The target is a VOC domain-containing protein, possibly just one domain of it. Its binding site is a largely helical surface, bordered by loops and strands, that mixes hydrophobic and charged side chains.

Target sequence: MNRLGNITFYADDPRALSHFWADVFGYPRLDWPDDIRAQQHDAGLTDDDLDRRGLAEDPDGRGPRLYFHHADGAKDGRNRLHIDVSVAPDDGQHRASPAAVDAEKDRLVALGASVVRLVEQQWGAWPERYWQMRDPEGNEFCLQ

The starting design is an 82-residue minibinder: SRERLFHAFDFPYQGYRIRVPVYDDLDDPNIRYVRLYAFPPDSDNTDLDSVAGGELIADERLTIDEFKEYILYLAFLNMEGH

Backbone model:
């Protein structure tokens, strides 16, 4: 049975974008250990070179693993793949409250995300409410 | 082409110690060579300038840009450790 491996982002600043998405999922921010950084400097790589890659990984292995690779150009057009971020509900609840989702939206904006719009719709008895957002490099995602 | 060792490092991988000597091409400044040698974990050769007792498992001829990407890839293997 196949399993999902990495989800890879191509980014202008892979290190910084990896920190944003680590903060979104509550993962620790990963940086090069000092000994590896020194080793890379001895090979002639600069800190700018080292920042051409990033990783956001759940140390418990439960959440998605995100890899970030330097891109040679700016984003053009909409994402052809979209990520939905679900706010963790309170214990015993199936969905996070609107207030909890709005608080998370504010937290992500403080971290460098931007809001596109609030979507509120009613499909029969099925309410739909989510924030359309962009990460710091303009990649669209939904917060719900 | 003539080559000169300019850097080397070790990292653990899959129960081996991997030694990575890195060479300049003395005739072409845009070219570097990166080789990988696998040592069993009990090898007593800790001299980064030596590959005695190691098994050659990769031999790459790279432009400077390719070299930077390859060294970053090896650094991620070292950092992941798993």
């Amino acid at each position: 049975m196949n399993r999902l491996g990495n989800i890879t982002f191509y980014a202008d600043d892979p290190r910084a974008l990896s920190h944003f998405w680590a903060d979104v999922f509550g993962y620790p921010r990963l940086d090069w250990p000092d000994d590896i950084r020194a080793q890379q400097h001895d090979a002639g790589l600069t800190d700018d070179d080292l920042d051409r890659r990033g990783l956001a990984e759940d140390p418990d292995g439960r959440g998605p693993r995100l890899y970030f690779h330097h891109a040679d150009g700016a984003k053009d057009g909409r994402n052809r793949l979209h990520i939905d971020v679900s706010v963790a509900p309170d214990d015993g609840q199936h969905r996070a409250s609107p207030a909890a989702v709005d608080a998370e939206k504010d937290r992500l904006v403080a971290l460098g995300a931007s809001v596109v719009r609030l979507v509120e719709q009613q499909w029969g008895a099925w309410p739909e409410r989510y924030w359309q957002m962009r990460d710091p490099e303009g990649n669209e995602f939904c917060l719900q | 082409s003539r080559e000169r060792l300019f850097h080397a490092f070790d990292f653990p991988y899959q129960g081996y110690r991997i030694r990575v000597p890195v060479y300049d091409d003395l005739d072409d400044p845009n070219i570097r060579y990166v080789r990988l040698y696998a040592f069993p974990p009990d090898s007593d050769n800790t001299d980064l300038d030596s590959v005695a007792g190691g098994e050659l498992i990769a031999d790459e001829r790279l432009t400077i840009d390719e070299f930077k990407e390859y060294i970053l890839y090896l650094a991620f293997l070292n950092m992941e450790g798993h």

All structures here are computed, and each outcome is a predicted shift in binding rather than a measurement. The binder starts with its helix lying across target Trp32, Ile36, Leu45 and Arg53, and its first strand beside target Gln39, Asp42 and Ala43. Each trial modifies the incumbent, the best design so far, and its replacements carry forward only if it scores above that design.

## Trial 1

What happens when binder Arg32 goes to Ile and Leu72 to Ala?

The variant scores below the incumbent and cannot be placed reliably on the target. Arg32, on the third strand, originally hydrogen-bonds to the backbone of target Ala43, while helix residue Leu72 rests against target Leu45, Asp49, Leu50 and Arg53. Either loss could be responsible.

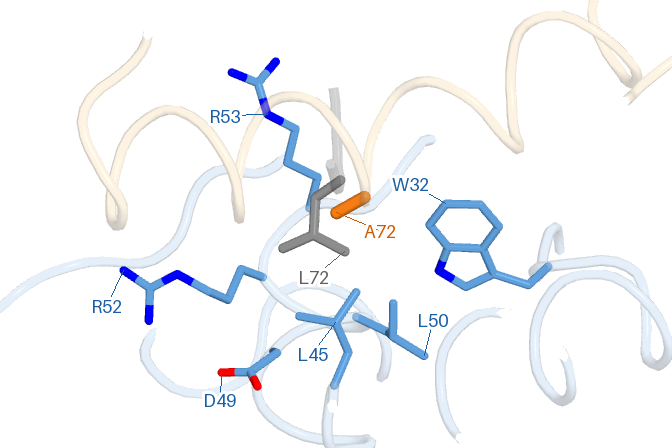
Leu72 to Ala near target Leu45, Leu50 and Arg53, with the old side chain gray, the new one orange and target residues blue. These views use one predicted model apiece and draw its polar contacts as dashes; the description keeps to bonds found in a majority of the models.

## Trial 2

How does the binder fare with Phe67 to Tyr and Phe76 to Glu, both in its helix?

It scores above the incumbent, and both replacements carry forward. The new tyrosine hydrogen-bonds to the backbone of target Ala43. Glu76 gives up phenylalanine's contacts with target Gly54 and Leu55, but adds a salt bridge to target Arg53 and a hydrogen bond to target Tyr67. Both polar groups seem well matched, though their contributions cannot be separated.

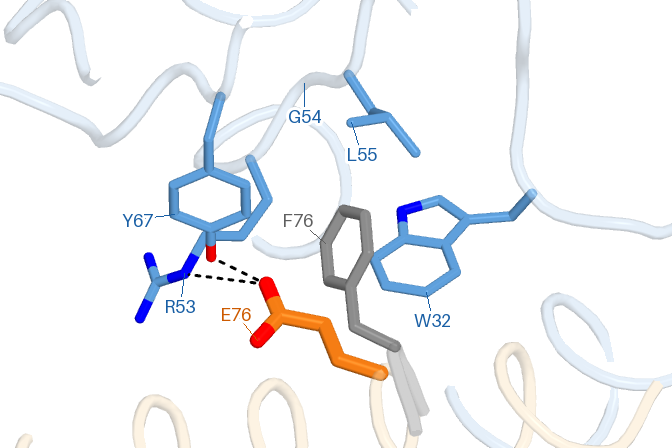
Phe76 to Glu beside target Trp32, Arg53 and Tyr67.

## Trial 3

What follows from Asp10 to Leu, Glu69 to His and Leu72 to Val in the binder?

The result scores below the incumbent. Position 10 loses its backbone hydrogen bond to target Gln39, and His69 lacks glutamate's salt bridges to target Arg52 and Arg53. The shorter Val72 touches target Trp32 but no longer reaches Leu45, Asp49 or Leu50.

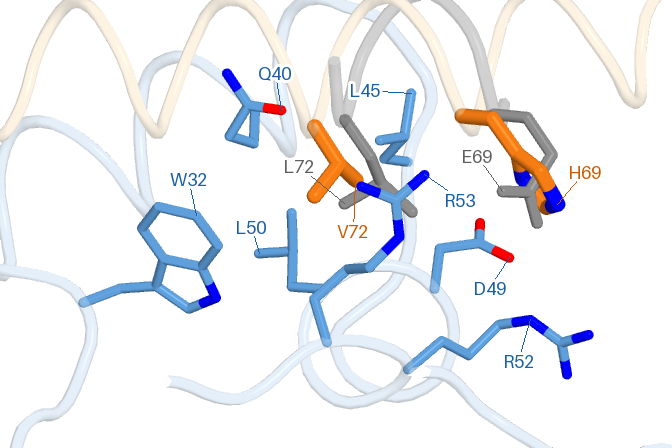
Leu72 to Val and Glu69 to His, with target Leu45, Arg52 and Arg53.

## Trial 4

Where does a binder with Phe6 to His and His82 to Arg stand?

It scores about level with the incumbent, which stays. At the chain's end, Arg82 turns a hydrogen bond with target Asp35 into a salt bridge, while strand residue His6 only grazes target Ala43, where phenylalanine sits snugly. A gain and a loss may cancel.

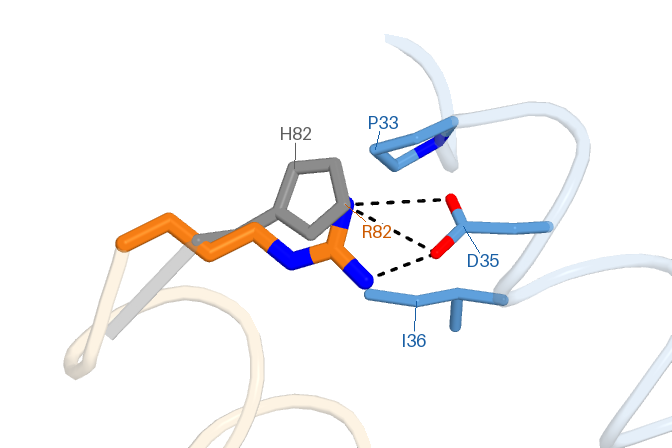
His82 to Arg near target Pro33, Asp35 and Ile36.

## Trial 5

What if binder His7 goes to Arg, Phe9 to His and Glu69 to Gln?

This combination scores below the incumbent. Arg7 preserves contact with target Asp42 and Ala43, but His9 lets go of target Gln39. Neutral Gln69 offers target Arg53 a hydrogen bond in place of the former salt bridges, suggesting that charge matters here.

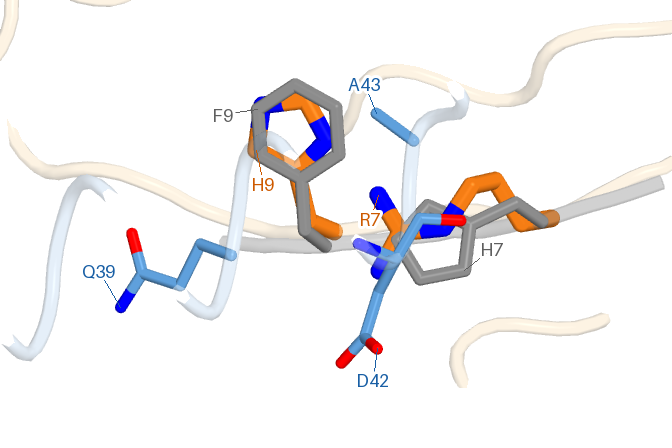
His7 to Arg and Phe9 to His beside target Gln39, Asp42 and Ala43.

## Trial 6

How do the binder replacements Glu76 to Pro, Asn78 to Gln and His82 to Arg fare?

Together they score below the incumbent. Gln78 keeps asparagine's contacts with target Ile36 and Gln39, and Arg82 pairs with target Asp35. Pro76 is the likeliest liability: it loses the polar bonds to target Arg53 and Tyr67 and may distort the helix.

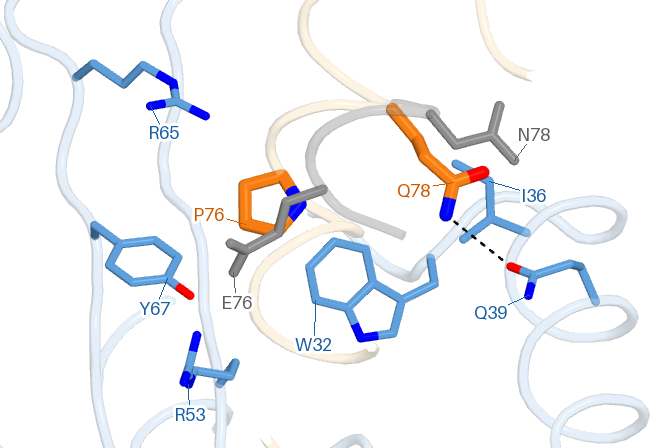
Glu76 to Pro and Asn78 to Gln, with target Ile36, Gln39, Arg53 and Tyr67.

## Trial 7

What comes of Leu72 to Arg and Glu76 to Gln in the binder's helix?

The design scores far below the incumbent, with no dependable bound arrangement. Plausibly, arginine brings positive charge into leucine's place among target Leu45, Leu50 and Arg53, just as glutamine removes a negative charge that pairs with Arg53.

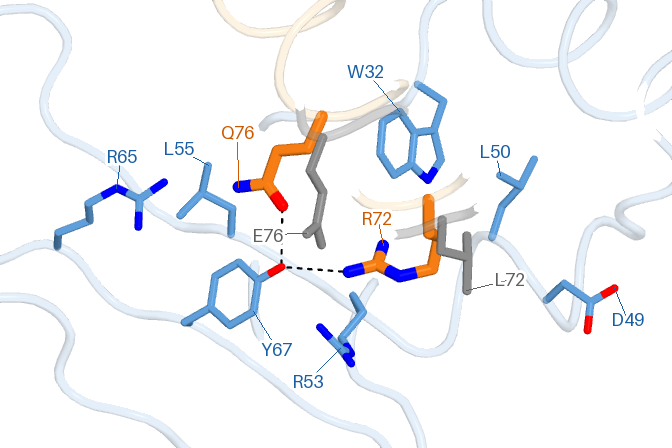
Leu72 to Arg and Glu76 to Gln near target Leu50, Arg53 and Tyr67.

## Trial 8

What is the effect of changing binder Glu76 to Leu and His82 to Asn?

The pair scores below the incumbent. Leu76 still lies against target Trp32 and Tyr67, but its hydrocarbon side chain cannot supply glutamate's polar bonds. Asn82 loses the hydrogen bond to target Asp35 and scarcely reaches Ile36.

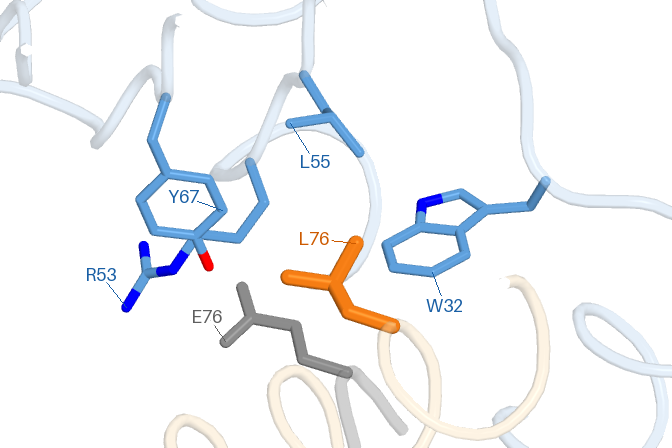
Glu76 to Leu among target Trp32, Arg53, Leu55 and Tyr67.

## Trial 9

How does the binder respond to Phe9 to Ser and Leu72 to Pro?

It scores far below the incumbent, and its position on the target becomes uncertain. Serine removes the ring that leans on target Gln39. Proline removes leucine's reach toward target Leu45 and Leu50 and, lacking a backbone amide hydrogen, probably disrupts the helix.

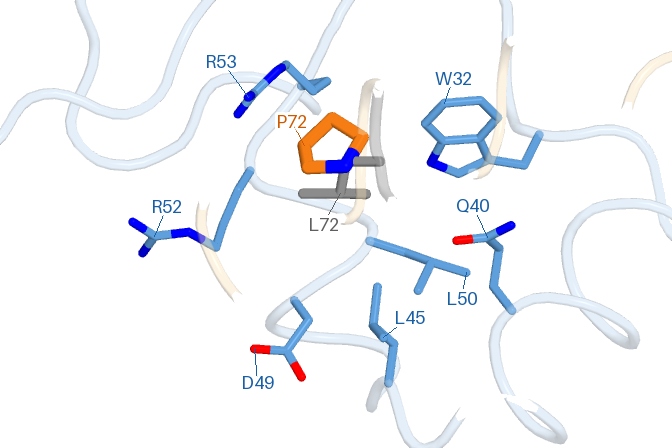
Leu72 to Pro, laid onto the earlier design's pose, near target Leu45, Leu50 and Arg53.

## Trial 10

Where do Phe9 to Tyr, Asn78 to Gln and His82 to Arg leave the binder?

It scores above the incumbent and takes its place. Tyr9 keeps a ring against target Gln39, Gln78 retains its predecessor's contacts, and Arg82 forms a salt bridge with target Asp35. That charge pair is a tempting explanation, but it also appears in trials 4 and 6, so the credit belongs to the combination.

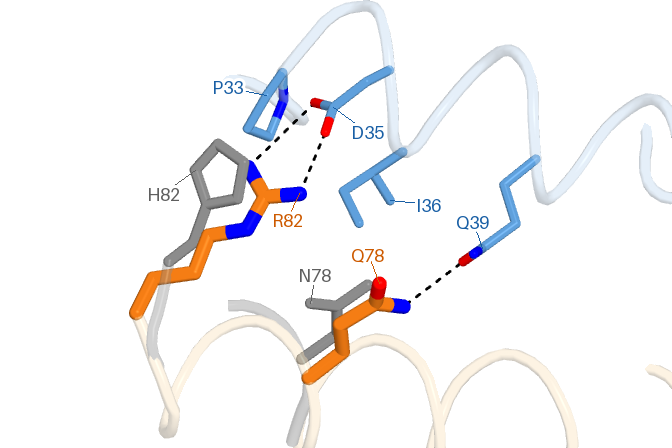
His82 to Arg and Asn78 to Gln beside target Asp35, Ile36 and Gln39.

## Trial 11

What happens with binder His7 to Thr, Pro40 to Asp and Glu76 to Ala?

The variant scores below the incumbent. Thr7 loses contact with target Asp42, and loop position 40 has no lasting contact either way. Little Ala76 still touches target Tyr67 but forfeits the hydrogen bond to it and the salt bridge to target Arg53, probably the larger cost.

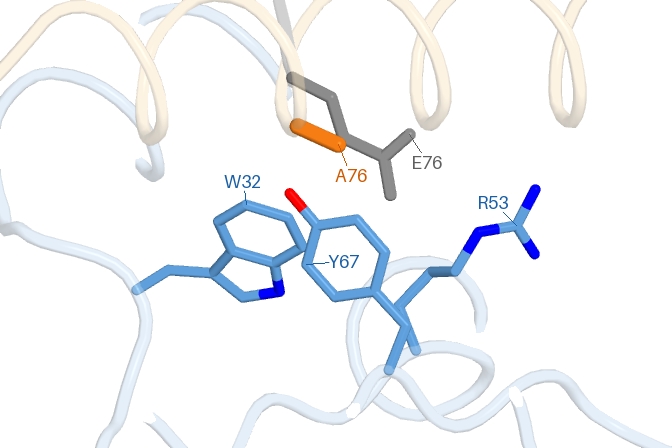
Glu76 to Ala, with target Trp32, Arg53 and Tyr67.

## Trial 12

How does a binder carrying Asp10 to Asn, Glu69 to Phe and Arg82 to Lys compare?

It scores far below the incumbent. Position 10 stays marginal, and Lys82 keeps the salt bridge to target Asp35 while losing contact with Ile36. Phe69 leans on target Arg53 but cannot balance its charge or that of Arg52, which likely matters most.

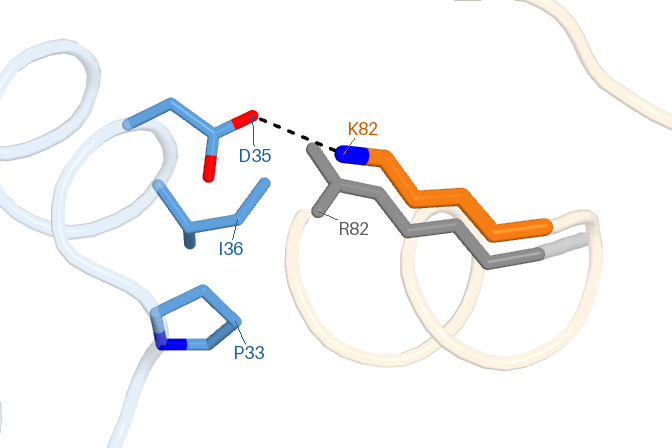
Arg82 to Lys near target Pro33, Asp35 and Ile36.

## Trial 13

What results from binder Phe6 to Tyr, Glu69 to Val and Glu76 to Asp?

This set scores far below the incumbent. Tyr6 adds hydrogen bonds to the backbone of target Ala43 and Gly44, but Val69 abandons the salt bridges to target Arg52 and Arg53. Asp76 still pairs with Arg53 yet loses target Tyr67, presumably because it is one carbon shorter than glutamate.

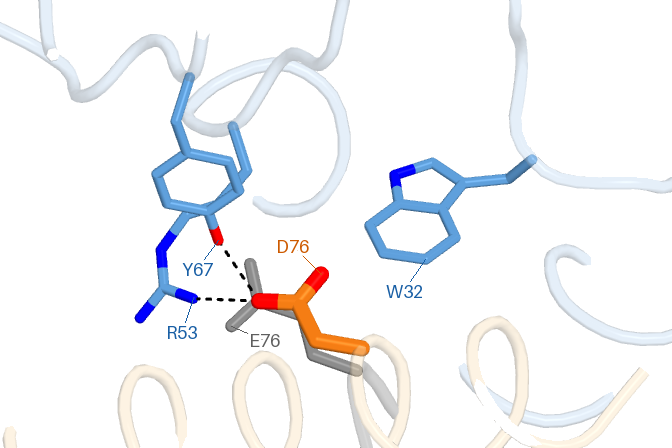
Glu76 to Asp beside target Trp32, Arg53 and Tyr67.

## Trial 14

What do Lys68 to Arg and Glu76 to Trp do in the binder's helix?

They score below the incumbent. Arg68 preserves the salt bridge to target Asp49 without lysine's packing against it and Leu45. Trp76 spreads over target Trp32, Leu55 and Tyr67, but that bulk apparently does not make up for the lost polar bonds and packing.

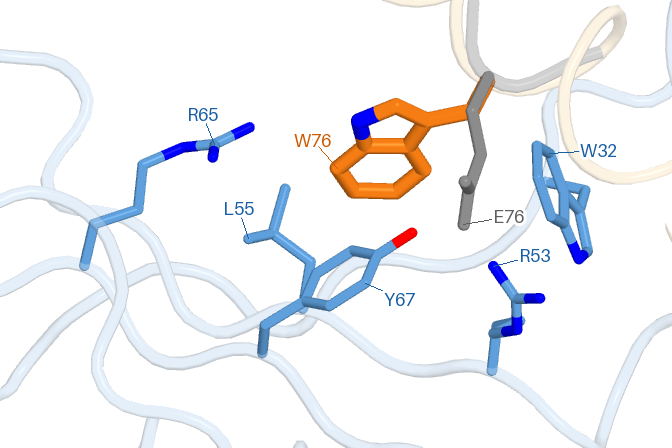
Glu76 to Trp among target Trp32, Arg53, Leu55 and Tyr67.

## Trial 15

What if the binder takes His7 to Arg, Tyr9 to Thr and Met79 to Lys?

The design scores below the incumbent. Arg7 keeps histidine's contacts, but Thr9 falls away from target Gln39. In the helix, Met79 covers target Trp32, Pro33 and Ile36, whereas Lys79 meets only Pro33, suggesting that a charged tip suits this hydrophobic patch poorly.

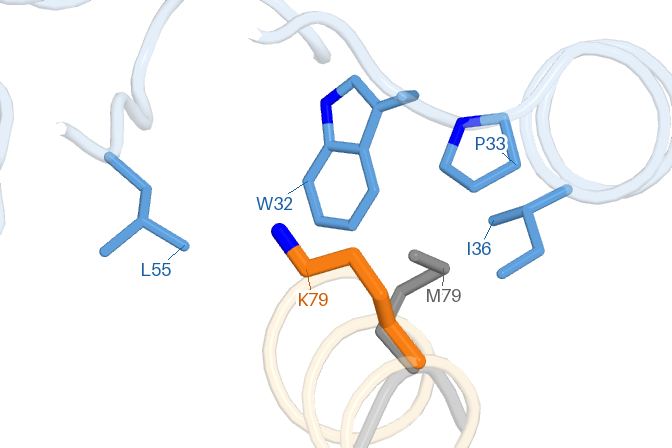
Met79 to Lys, with target Trp32, Pro33 and Ile36.

## Trial 16

How do binder His7 to Trp, Glu69 to Pro and Leu72 to Tyr work together?

The combination scores below the incumbent. Trp7 adds contact with target Gln39, but Pro69 disengages from the target arginines, and Tyr72 trades target Leu45 for Trp32. Binder Glu76 also loses target Tyr67, perhaps because the helix shifts.

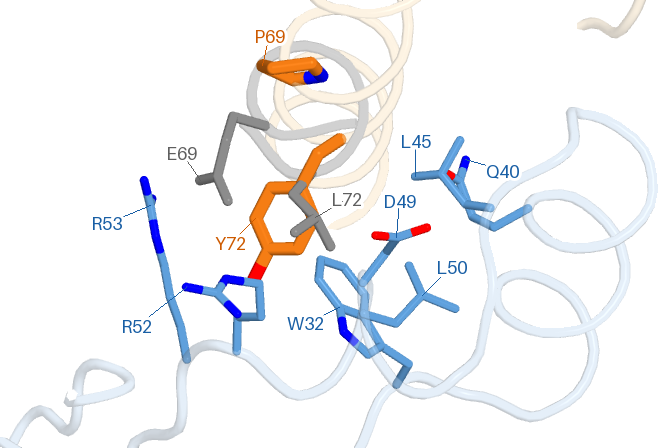
Leu72 to Tyr and Glu69 to Pro near target Trp32, Leu45, Arg52 and Arg53.

## Trial 17

What follows from His7 to Met and Arg32 to Gly in the binder's strands?

The variant scores far below the incumbent and yields no trustworthy complex. In the incumbent, His7 lies against target Asp42 and Ala43, and Arg32 merely brushes Ala43, so contacts hardly explain so large a drop. Flexible glycine may destabilize the binder's sheet.

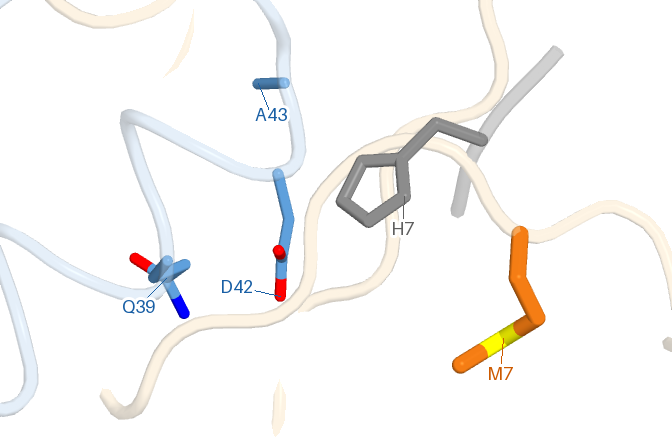
His7 to Met, laid onto the earlier design's pose, beside target Gln39, Asp42 and Ala43.

## Trial 18

Where does the binder stand after Val22 to Ile and Ile71 to Met?

It scores above the incumbent, and both replacements are kept. Ile22, on the second strand, comes just within reach of target Ala43. In the helix, Met71 retains contact with target Leu45 and extends to Gln40. Its longer, flexible side chain may fill the space better, though neither replacement is tested alone.

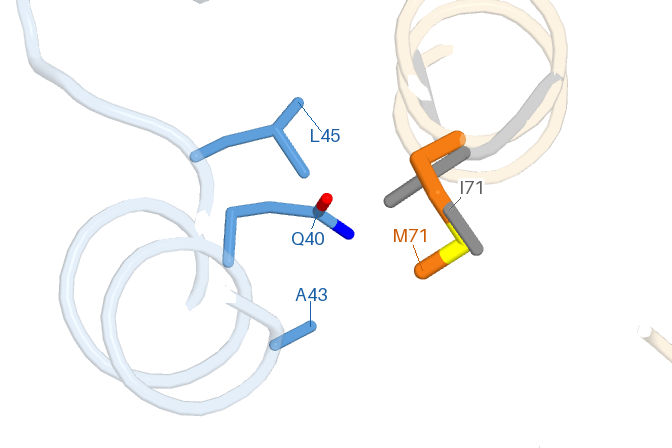
Ile71 to Met, with target Gln40, Ala43 and Leu45.

## Trial 19

What comes of binder Leu36 to Ile and Glu76 to Pro?

The result scores far below the incumbent. Strand position 36 makes no persistent target contact before or after. Pro76 touches only target Trp32, losing Arg53 and Tyr67, so missing polar bonds and helix strain are the probable causes.

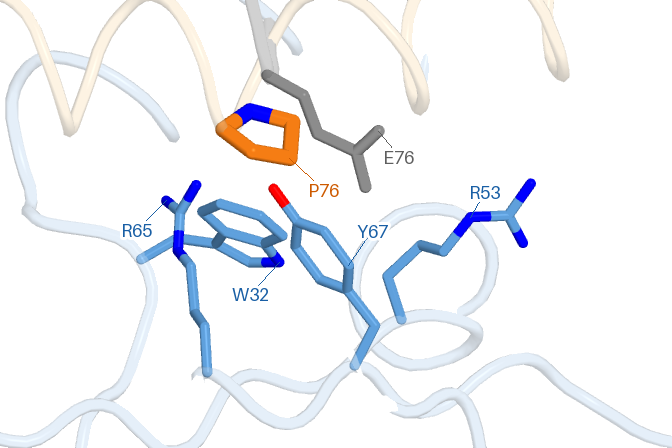
Glu76 to Pro near target Trp32, Arg53 and Tyr67.

## What the target wants

The overall best design comes from trial 18 and scores far above the start, with a confidently predicted interface. It carries Phe9 to Tyr, Val22 to Ile, Phe67 to Tyr, Ile71 to Met, Phe76 to Glu, Asn78 to Gln and His82 to Arg.

Its sequence: SRERLFHAYDFPYQGYRIRVPIYDDLDDPNIRYVRLYAFPPDSDNTDLDSVAGGELIADERLTIDEYKEYMLYLAELQMEGR

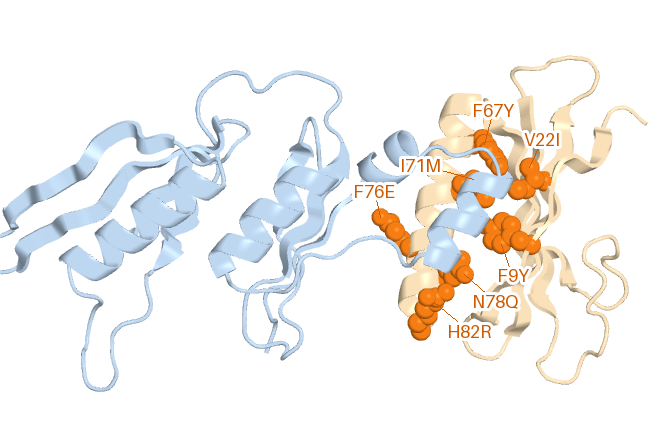
The whole final complex, with the target pale blue, the binder pale orange and side chains that differ from the start as orange spheres.

Because replacements always come in groups, preferences at single positions are inferences. The predictions favor a binder helix with glutamate at 69, facing target Arg52 and Arg53, and at 76, reaching target Arg53 and Tyr67. They favor hydrophobic side chains alongside: binder Met71 and Leu72 against target Leu45, and binder Met79 over target Trp32, Pro33 and Ile36.

Around this core, the favored design pairs binder Lys68 with target Asp49 and binder Arg82 with target Asp35. Binder Tyr67 hydrogen-bonds to the backbone of target Ala43, while binder Gln78 and a phenylalanine or tyrosine at 9 meet target Gln39.

The predictions disfavor removing the negative charge at binder positions 69 or 76, shortening Glu76, resizing Leu72, placing positive charge at 72 or 79, and putting proline in the helix or glycine at strand position 32.